# Side-chain replacements in a nanobody against a Photobacterium zinc-binding domain-containing protein

Target, a zinc-binding domain-containing protein from Photobacterium: MSAVVNPYALTDKRLAQGMATGIFAITELGLEKKCTMCGDWYPFDDEFYQSYFIKAKNRHQVKAECKACCIERYRNHLRKKPQ

Starting nanobody, numbered sequentially along the chain: QVQLQESGGGLVQAGGSLTLSCAVSGLISNLESVGWFRQAPGKEREFVAAIVISTGSTYYTDSVKGRFTISRDNAKNTVFLQMNSLKPEDTAVYYCAAWMRSRDYPSGRRYLRLYWGQGTQVTVSS

Predicted starting complex, target first:
């Protein structure tokens, strides 16, 4: 019996809700998440998604966009910055 | 499109067993995984088990580990949920669900879409 890799310690309820609403899927790569920006699917881990710590809540939160989209959004912000 | 047909639900005594079946038909070449969810009265739908079609890897929620077994009959594209040592808290409508891979041809983007069966009632009496 295999367990779903859950590196961000999401509750079973949140995983199930995400699967039921089309945010998470189980595939040959394990648990995958949909990037909310590009719509592509990637393994739900630190290779593809960035987490950050919220001191007020003493917990990690995971960004909804994949790392590639986060980088592209940052680059677009710099291009529009006044000189 | 795919169609999912559940069967095997019913009334069973605590400690008993049932086998649920999910027959998957239609455009099945893009099928990634099949799973079972359940929804008890007044509760949200929860994940129970899933099997990855290409690898046979299985996943279970903690409350069913060691009691439920998900399996597949490759010849008939049918997925089974063997439920043993049933408890009253297992009472729910059980839904088969399938994740299907698709591709947007112009962009090449890979999409996953979830399809649902109609549900089958499982009632476990004390």
């Amino acid at each position: 019996m295999s367990a779903v890799v859950n590196p961000y310690a999401l509750t079973d309820k949140r995983l199930a809700q995400g699967m039921a609403t089309g945010i998470f899927a189980i595939t040959e790569l394990g648990l995958e998440k949909k990037c909310t920006m590009c719509g592509d699917w990637y393994p739900f881990d630190d290779e593809f998604y960035q987490s950050y710590f919220i001191k007020a809540k003493n917990r990690h939160q995971v960004k909804a966009e994949c790392k590639a989209c986060c980088i592209e959004r940052y680059r677009n912000h710099l291009r529009k910055k006044p000189q | 499109q795919v169609q999912l047909q559940e069967s095997g639900g019913g009334l069973v005594q605590a400690g008993g067993s049932l086998t649920l079946s999910c027959a998957v038909s239609g455009l099945i070449s893009n099928l990634e995984s099949v799973g079972w969810f359940r929804q008890a009265p007044g509760k949200e739908r929860e994940f129970v088990a899933a099997i990855v079609i290409s690898t046979g890897s299985t996943y279970y929620t903690d409350s069913v580990k060691g009691r439920f077994t998900i399996s597949r009959d490759n010849a008939k594209n049918t997925v089974f949920l063997q439920m043993n040592s049933l408890k009253p808290e297992d009472t729910a409508v059980y839904y088969c669900a399938a994740w299907m891979r698709s591709r947007d041809y112009p962009s090449g983007r890979r999409y996953l879409r979830l399809y649902w069966g109609q549900g089958t009632q499982v009632t476990v009496s004390s």

All structures and binding outcomes described here were computed, not measured.

## The CDR2 and CDR3 contacts

The binder with S54G/R109S/L112I was predicted to bind more avidly than the starting design. In CDR2, G54 gave up the serine's hydrogen bond to target E28. In CDR3, S109 lost the arginine's salt bridge to target D40 and its hydrogen bond to the C38 backbone. I112 stayed against target W41 but leaned on A25 instead of T27, and binder R101 gained a salt bridge to target E32. The new contacts may have outweighed the lost ones, although no replacement could be credited individually. This variant became the template, meaning the best design so far and the base for further replacements.

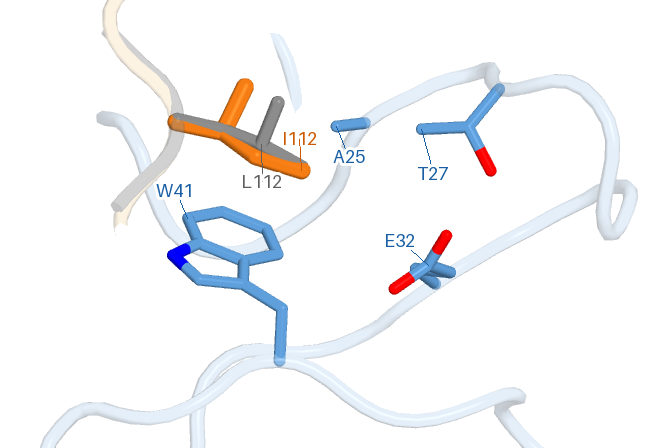
L112I with target A25, T27, E32 and W41, showing the old side chain in gray, the new one in orange and target residues in blue. These views use one predicted model apiece and draw its polar contacts as dashes; the text goes by what most predictions agree on, which may be fewer bonds.

Computationally, the binder carrying Y59K/R101S/I112T bound very unfavorably compared with the template. It could not be placed reliably on the target, so only the former contacts offered clues. Binder Y59 had rested on target A3, V4 and I26, and I112 on A25 and W41. Lysine and threonine probably suited these nonpolar surfaces less well, while S101 lacked the charge to pair with target E32.

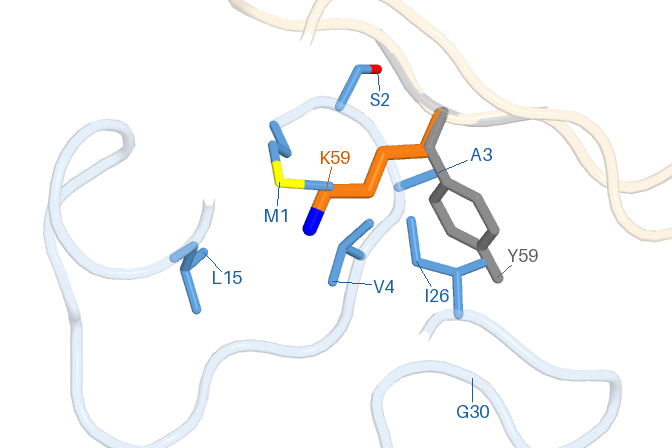
Y59K overlaid on the template's pose, near target A3, V4, L15 and I26.

For V52P/R101S/L114P, the predicted outcome relative to the template was a loss. P52 in CDR2 kept the valine's contacts with target T27 and E28 and added I26, and P114 in CDR3 still met target A20. S101 lost the salt bridge to target E32, which binder R110 took over. Binder F37 gained contact with target A16, but F47 and W99 both came away from target I26, so looser packing around that isoleucine may have contributed.

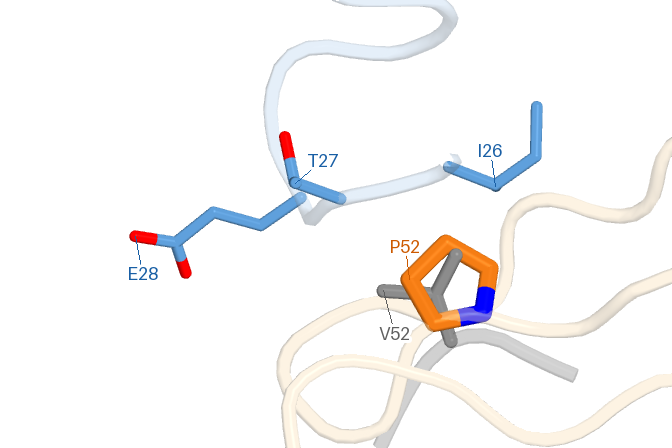
V52P beside target I26, T27 and E28.

## Around the target's F24–I26 strand

E32V/Y59N/W99I/R101N was modelled as much weaker than the template. No dependable binding pose emerged. In the template, binder E32 in CDR1 lay against target T27 and hydrogen-bonded to the E28 backbone, while W99 in CDR3 covered target M19, A25 and I26. Valine has no polar side chain for such a bond, and removing the aromatic rings at 59 and 99 probably left nonpolar target surface uncovered. The charge at 101 was also gone.

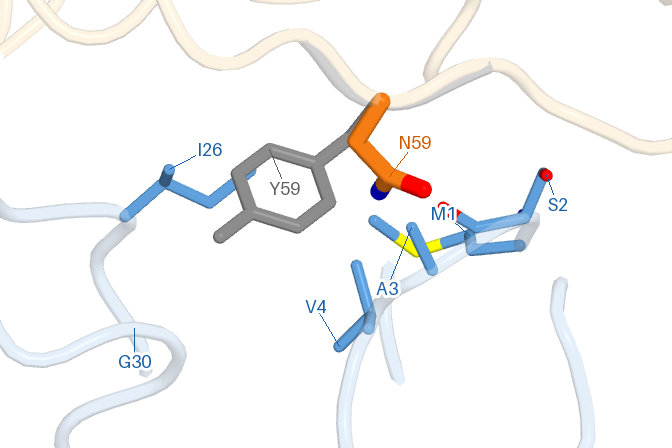
Y59N superimposed on the template's pose, with target S2, A3, V4 and I26.

The binder with T58L/W99Y/R101Y/Y111W was expected to bind far less avidly than the template. Its position on the target was uncertain. Binder T58 and Y111 had only grazed target S2 and W41, respectively, making the other replacements the likelier causes. Tyrosine at 99 remained aromatic but may have been too small to span target M19, A25 and I26, and tyrosine at 101 could not form a salt bridge.

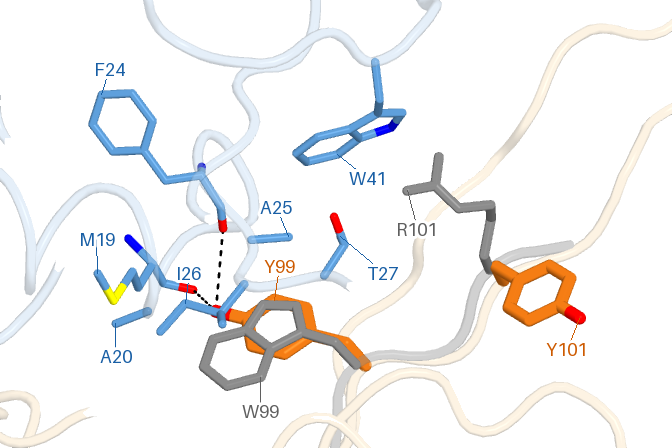
W99Y and R101Y with target M19, F24, A25, I26 and W41.

In the calculations, E32L/S33Y/Y111R/I112T compared very poorly with the template. The variant found no well-defined placement. Binder S33 in CDR1 had sat against target I26 and hydrogen-bonded to its backbone, a close approach that probably left little room for tyrosine. Leucine removed the polar group at binder position 32, and T112 offered less nonpolar surface to target A25 and W41.

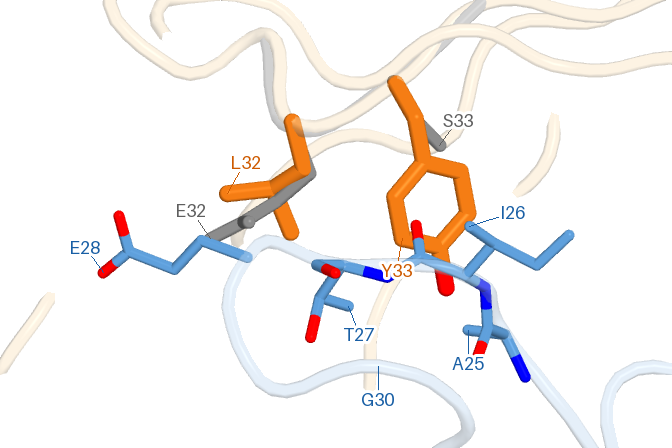
S33Y and E32L laid onto the template's pose, near target A25, I26, T27 and E28.

Against the template, S33G/V52Y/R101Q/I112L gave a large predicted loss. The modelled complex was too uncertain to read new contacts from. Glycine removed the hydroxyl beside target I26, neutral Q101 could not keep the salt bridge to target E32, and Y52 may have crowded target T27 and E28. I112L restored the starting leucine, which had been compatible with this site.

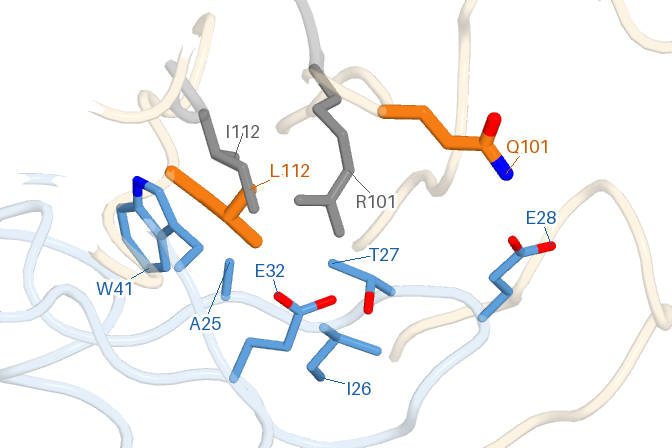
I112L and R101Q overlaid on the template's pose, with target A25, T27, E32 and W41.

S33Y/V52F/S109K/L114F came out far weaker than the template in the prediction. It also lacked a credible pose. Aromatic rings replaced smaller side chains facing target I26 (binder 33), T27 and E28 (binder 52) and A20 (binder 114), so crowding was a plausible cause. Any benefit from placing K109 near the acidic target D40 could not be assessed.

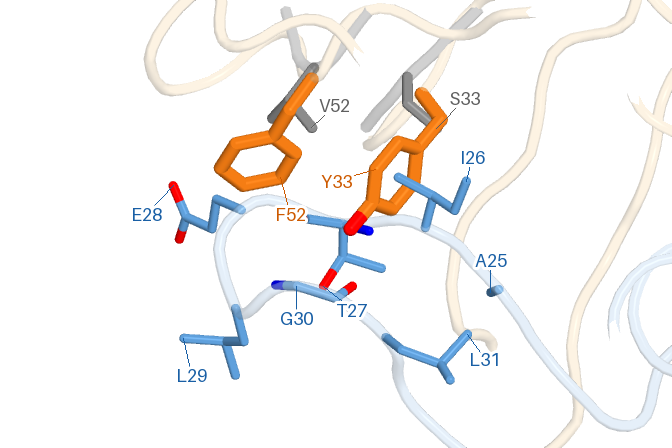
S33Y and V52F superimposed on the template's pose, alongside target residues A25 to L31.

The binder with S33T/Y59H/L114E was predicted to bind much less avidly than the template. No reliable arrangement of the two chains was obtained. Threonine kept a hydroxyl but added a methyl group close to target I26, histidine offered a smaller, more polar ring to target A3, V4 and I26, and glutamate put a charge beside target A20. Any of these could have been responsible.

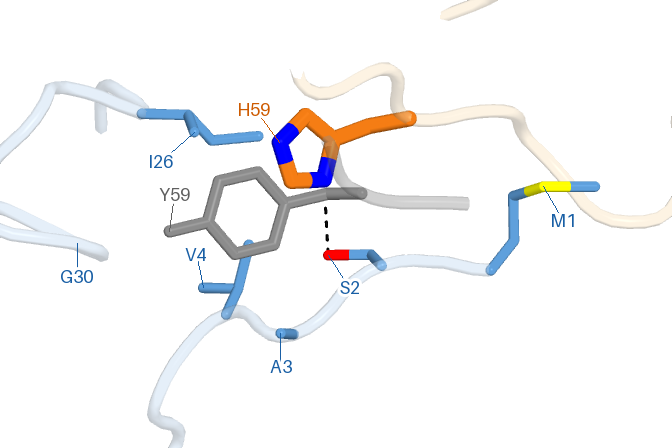
Y59H near target S2, A3, V4 and I26.

## Near the target's C38–W41 segment

Computationally, S109R/L114N bound unfavorably compared with the template. R109 recovered its salt bridge to target D40 and its hydrogen bond to the C38 backbone. N114 exchanged the leucine's packing against target A20 for a hydrogen bond to the M19 backbone, while binder A50 and W99 lost contact with target I26. The added polar bonds apparently did not repay the lost nonpolar packing.

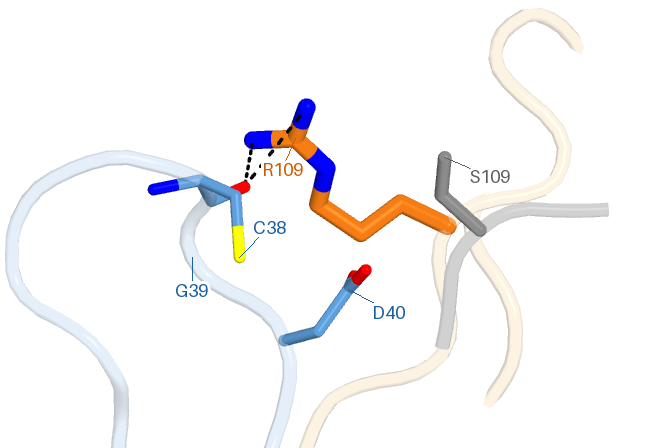
S109R with target C38, G39 and D40.

The computed outcome for I53W/R110Q, relative to the template, was a gain. Neither isoleucine nor tryptophan at CDR2 position 53 touched the target consistently. Binder R110 had only brushed target G39, D40 and W41, whereas Q110 hydrogen-bonded to D40 through its own backbone. That bond may have helped, but the side-chain contacts did not explain the improvement. Both replacements were carried into the template.

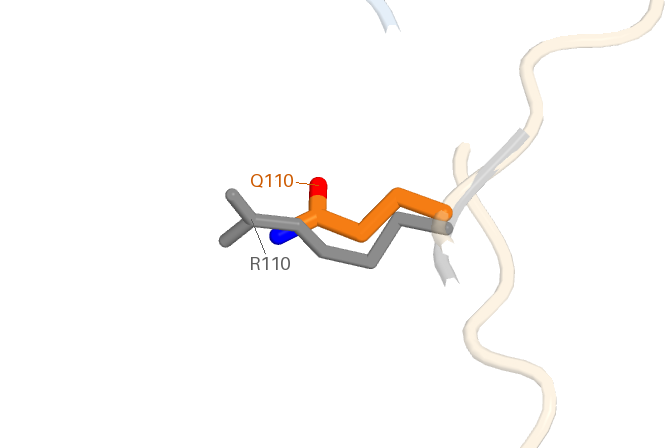
R110Q, with no target residue close enough to be drawn.

## The target's N-terminus and T27–E28 loop

A50P/V52T/S57R/S109R was modelled as stronger than the template. In CDR2, S57 had made no lasting contact, but the longer R57 lay along target S2 and V4 and hydrogen-bonded to the A3 backbone. P50 kept the alanine's contact with target I26, and T52 retained E28 while releasing T27. The backbones of binder W53, G54 and T55 gained hydrogen bonds to target E28, and R109 again engaged target C38 and D40.

These additions appeared to outweigh the loss of contacts from binder E44, Y59 and T61, namely a hydrogen bond to target Q17, packing against I26 and a hydrogen bond to D12. Because R109 had been removed in one improved variant and restored in another, its own value was unclear. All four replacements entered the template.

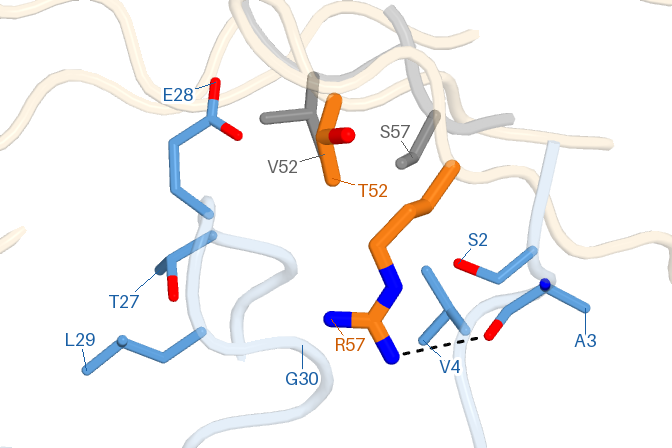
V52T and S57R with target S2, A3, V4, T27 and E28.

The binder with E32A/S33A was expected to bind far less avidly than the new template. It could not be positioned with confidence. Alanine adds no bulk, so the likely cause was the removal of CDR1's polar groups, which had faced the backbones of target E28 and I26. The result implicated this pair of binder residues without separating their contributions.

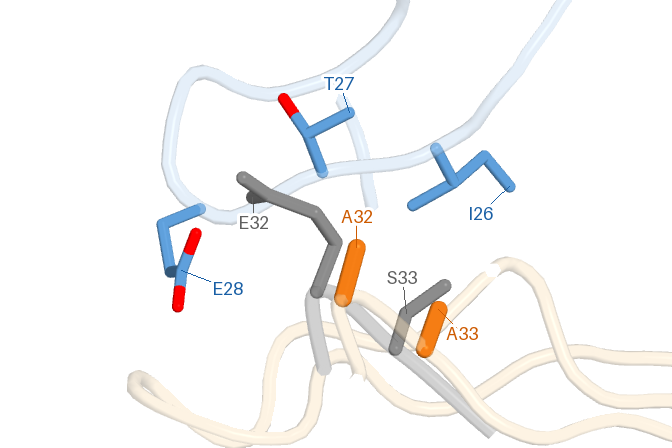
Binder E32A and S33A beside target I26, T27 and E28.

In the calculations, T55I/I112T bound very unfavorably compared with the template. Its binding geometry remained unresolved. Binder T55 had hydrogen-bonded to target E28 through both backbone and side chain, and isoleucine lacked the hydroxyl. T112 made the opposite exchange, introducing a hydroxyl beside the nonpolar target A25 and W41. Its presence in earlier large losses cast suspicion on I112T, although it had not been tested alone.

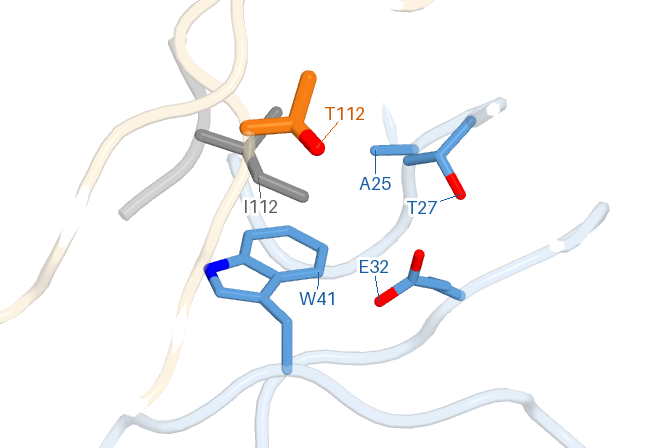
I112T laid onto the template's pose, with target A25, T27, E32 and W41.

For E32P/R101G, the predicted result against the template was a large loss. No trustworthy pose was found. Proline could not reproduce the binder glutamate's hydrogen bonding to the target E28 backbone and may have distorted CDR1. Glycine removed the salt bridge to target E32 and may have made CDR3 more flexible.

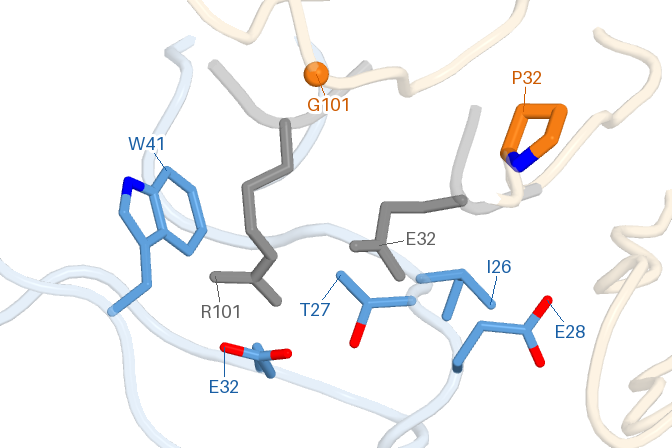
Binder E32P and R101G overlaid on the template's pose, near target I26, T27, E28, E32 and W41.

P50I/T58L/Y59W/L114I was computed to be weaker than the template. I50 reached target M19 as well as I26, L58 extended its backbone pairing from target V4 to S2, and position 114 still only skimmed target M19. W59 spread over target V4, N6, L15, I26 and L31 but gave up the tyrosine's hydrogen bond to D12, which bonded to binder T61 instead. Binder W99 lost contact with target I26, possibly displaced by the larger side chains there. Broader contact thus brought no predicted benefit.

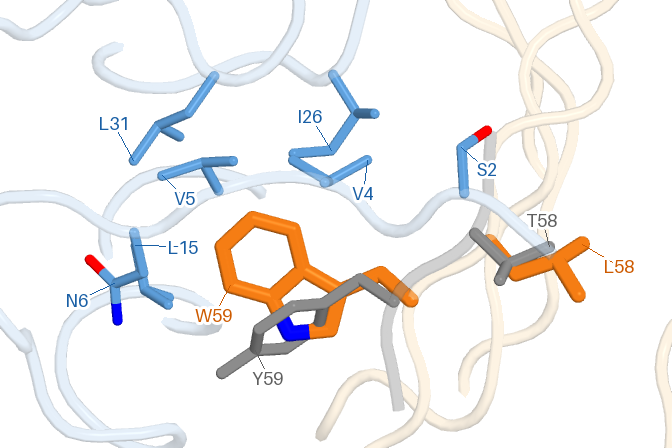
Y59W and T58L with target S2, V4, N6, L15, I26 and L31.

The binder with T52V/Y111G was predicted to bind less avidly than the template. V52 regained contact with target T27, and binder E44 recovered its hydrogen bond to target Q17, but the backbones of binder W53, G54 and T55 all released target E28. Those bonds had appeared with T52, suggesting that threonine helped shape CDR2 around the glutamate. Position 111 had marginal contact with target W41 before and after, though an effect of glycine on CDR3 could not be excluded.

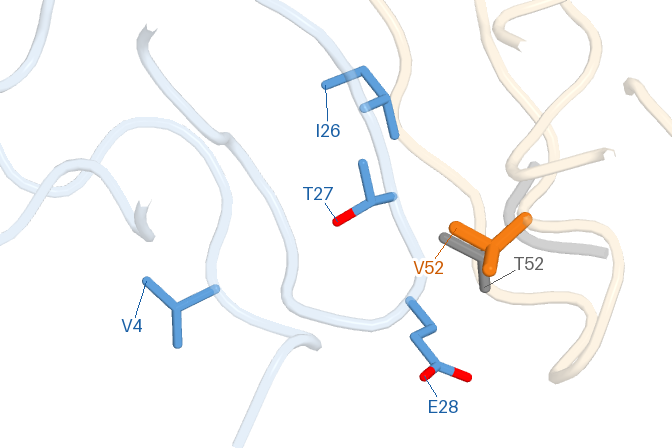
T52V near target V4, I26, T27 and E28.

Computationally, the binder carrying G54Y/T55L bound comparably to the template. Both positions kept their backbone hydrogen bonds to target E28. L55 lost the threonine's side-chain bond, while Y54 added packing against E28 and binder T52 gained a hydrogen bond to it. These changes may have cancelled out, and the tolerance of leucine at 55 pointed further toward I112T as the problem in T55I/I112T. The template was left unchanged.

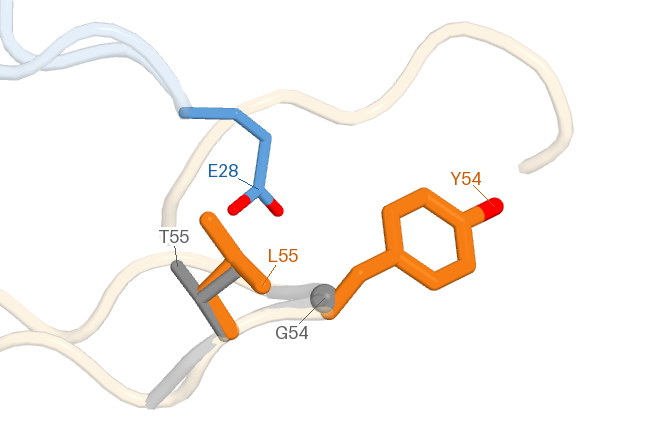
T55L and G54Y beside target E28.

## The whole interface

The best design overall carried A50P/V52T/I53W/S54G/S57R/R110Q/L112I, with position 109 returned to its original arginine. It was predicted to bind far better than the starting nanobody, and its interface was modelled with moderate confidence.

Final sequence: QVQLQESGGGLVQAGGSLTLSCAVSGLISNLESVGWFRQAPGKEREFVAPITWGTGRTYYTDSVKGRFTISRDNAKNTVFLQMNSLKPEDTAVYYCAAWMRSRDYPSGRQYIRLYWGQGTQVTVSS

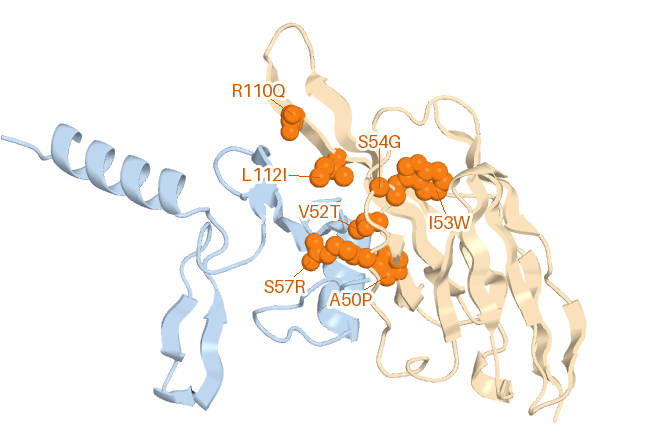
The final complex, with the target in pale blue, the binder in pale orange and side chains that differ from the start as orange spheres.

The predictions favored nonpolar cover for target M19, A25, I26 and W41, supplied by binder W99, I112 and P50 with framework F37 and F47. Beside this patch, they favored a glutamate at binder position 32 and a small serine at 33, both hydrogen-bonded to the target backbone. In CDR2, the preferred arrangement had T52 with the backbone of residues 53–55 holding target E28, a long R57 along the target's N-terminus, and Y59 presenting its ring to target L15 and its hydroxyl to D12. Binder R101 and R109 complemented the acidic target E32 and D40, with more consistent support for R101. Positions 54 and 55 accepted larger side chains in a variant that kept their backbone bonds.

Because replacements were always made in groups, these preferences remained inferences. The predictions argued against altering the binder's E32–S33 pair, shrinking the rings at 59 or 99, removing the charge at 101, placing a polar threonine at 112, or gaining contacts elsewhere at the expense of W99's packing against target I26.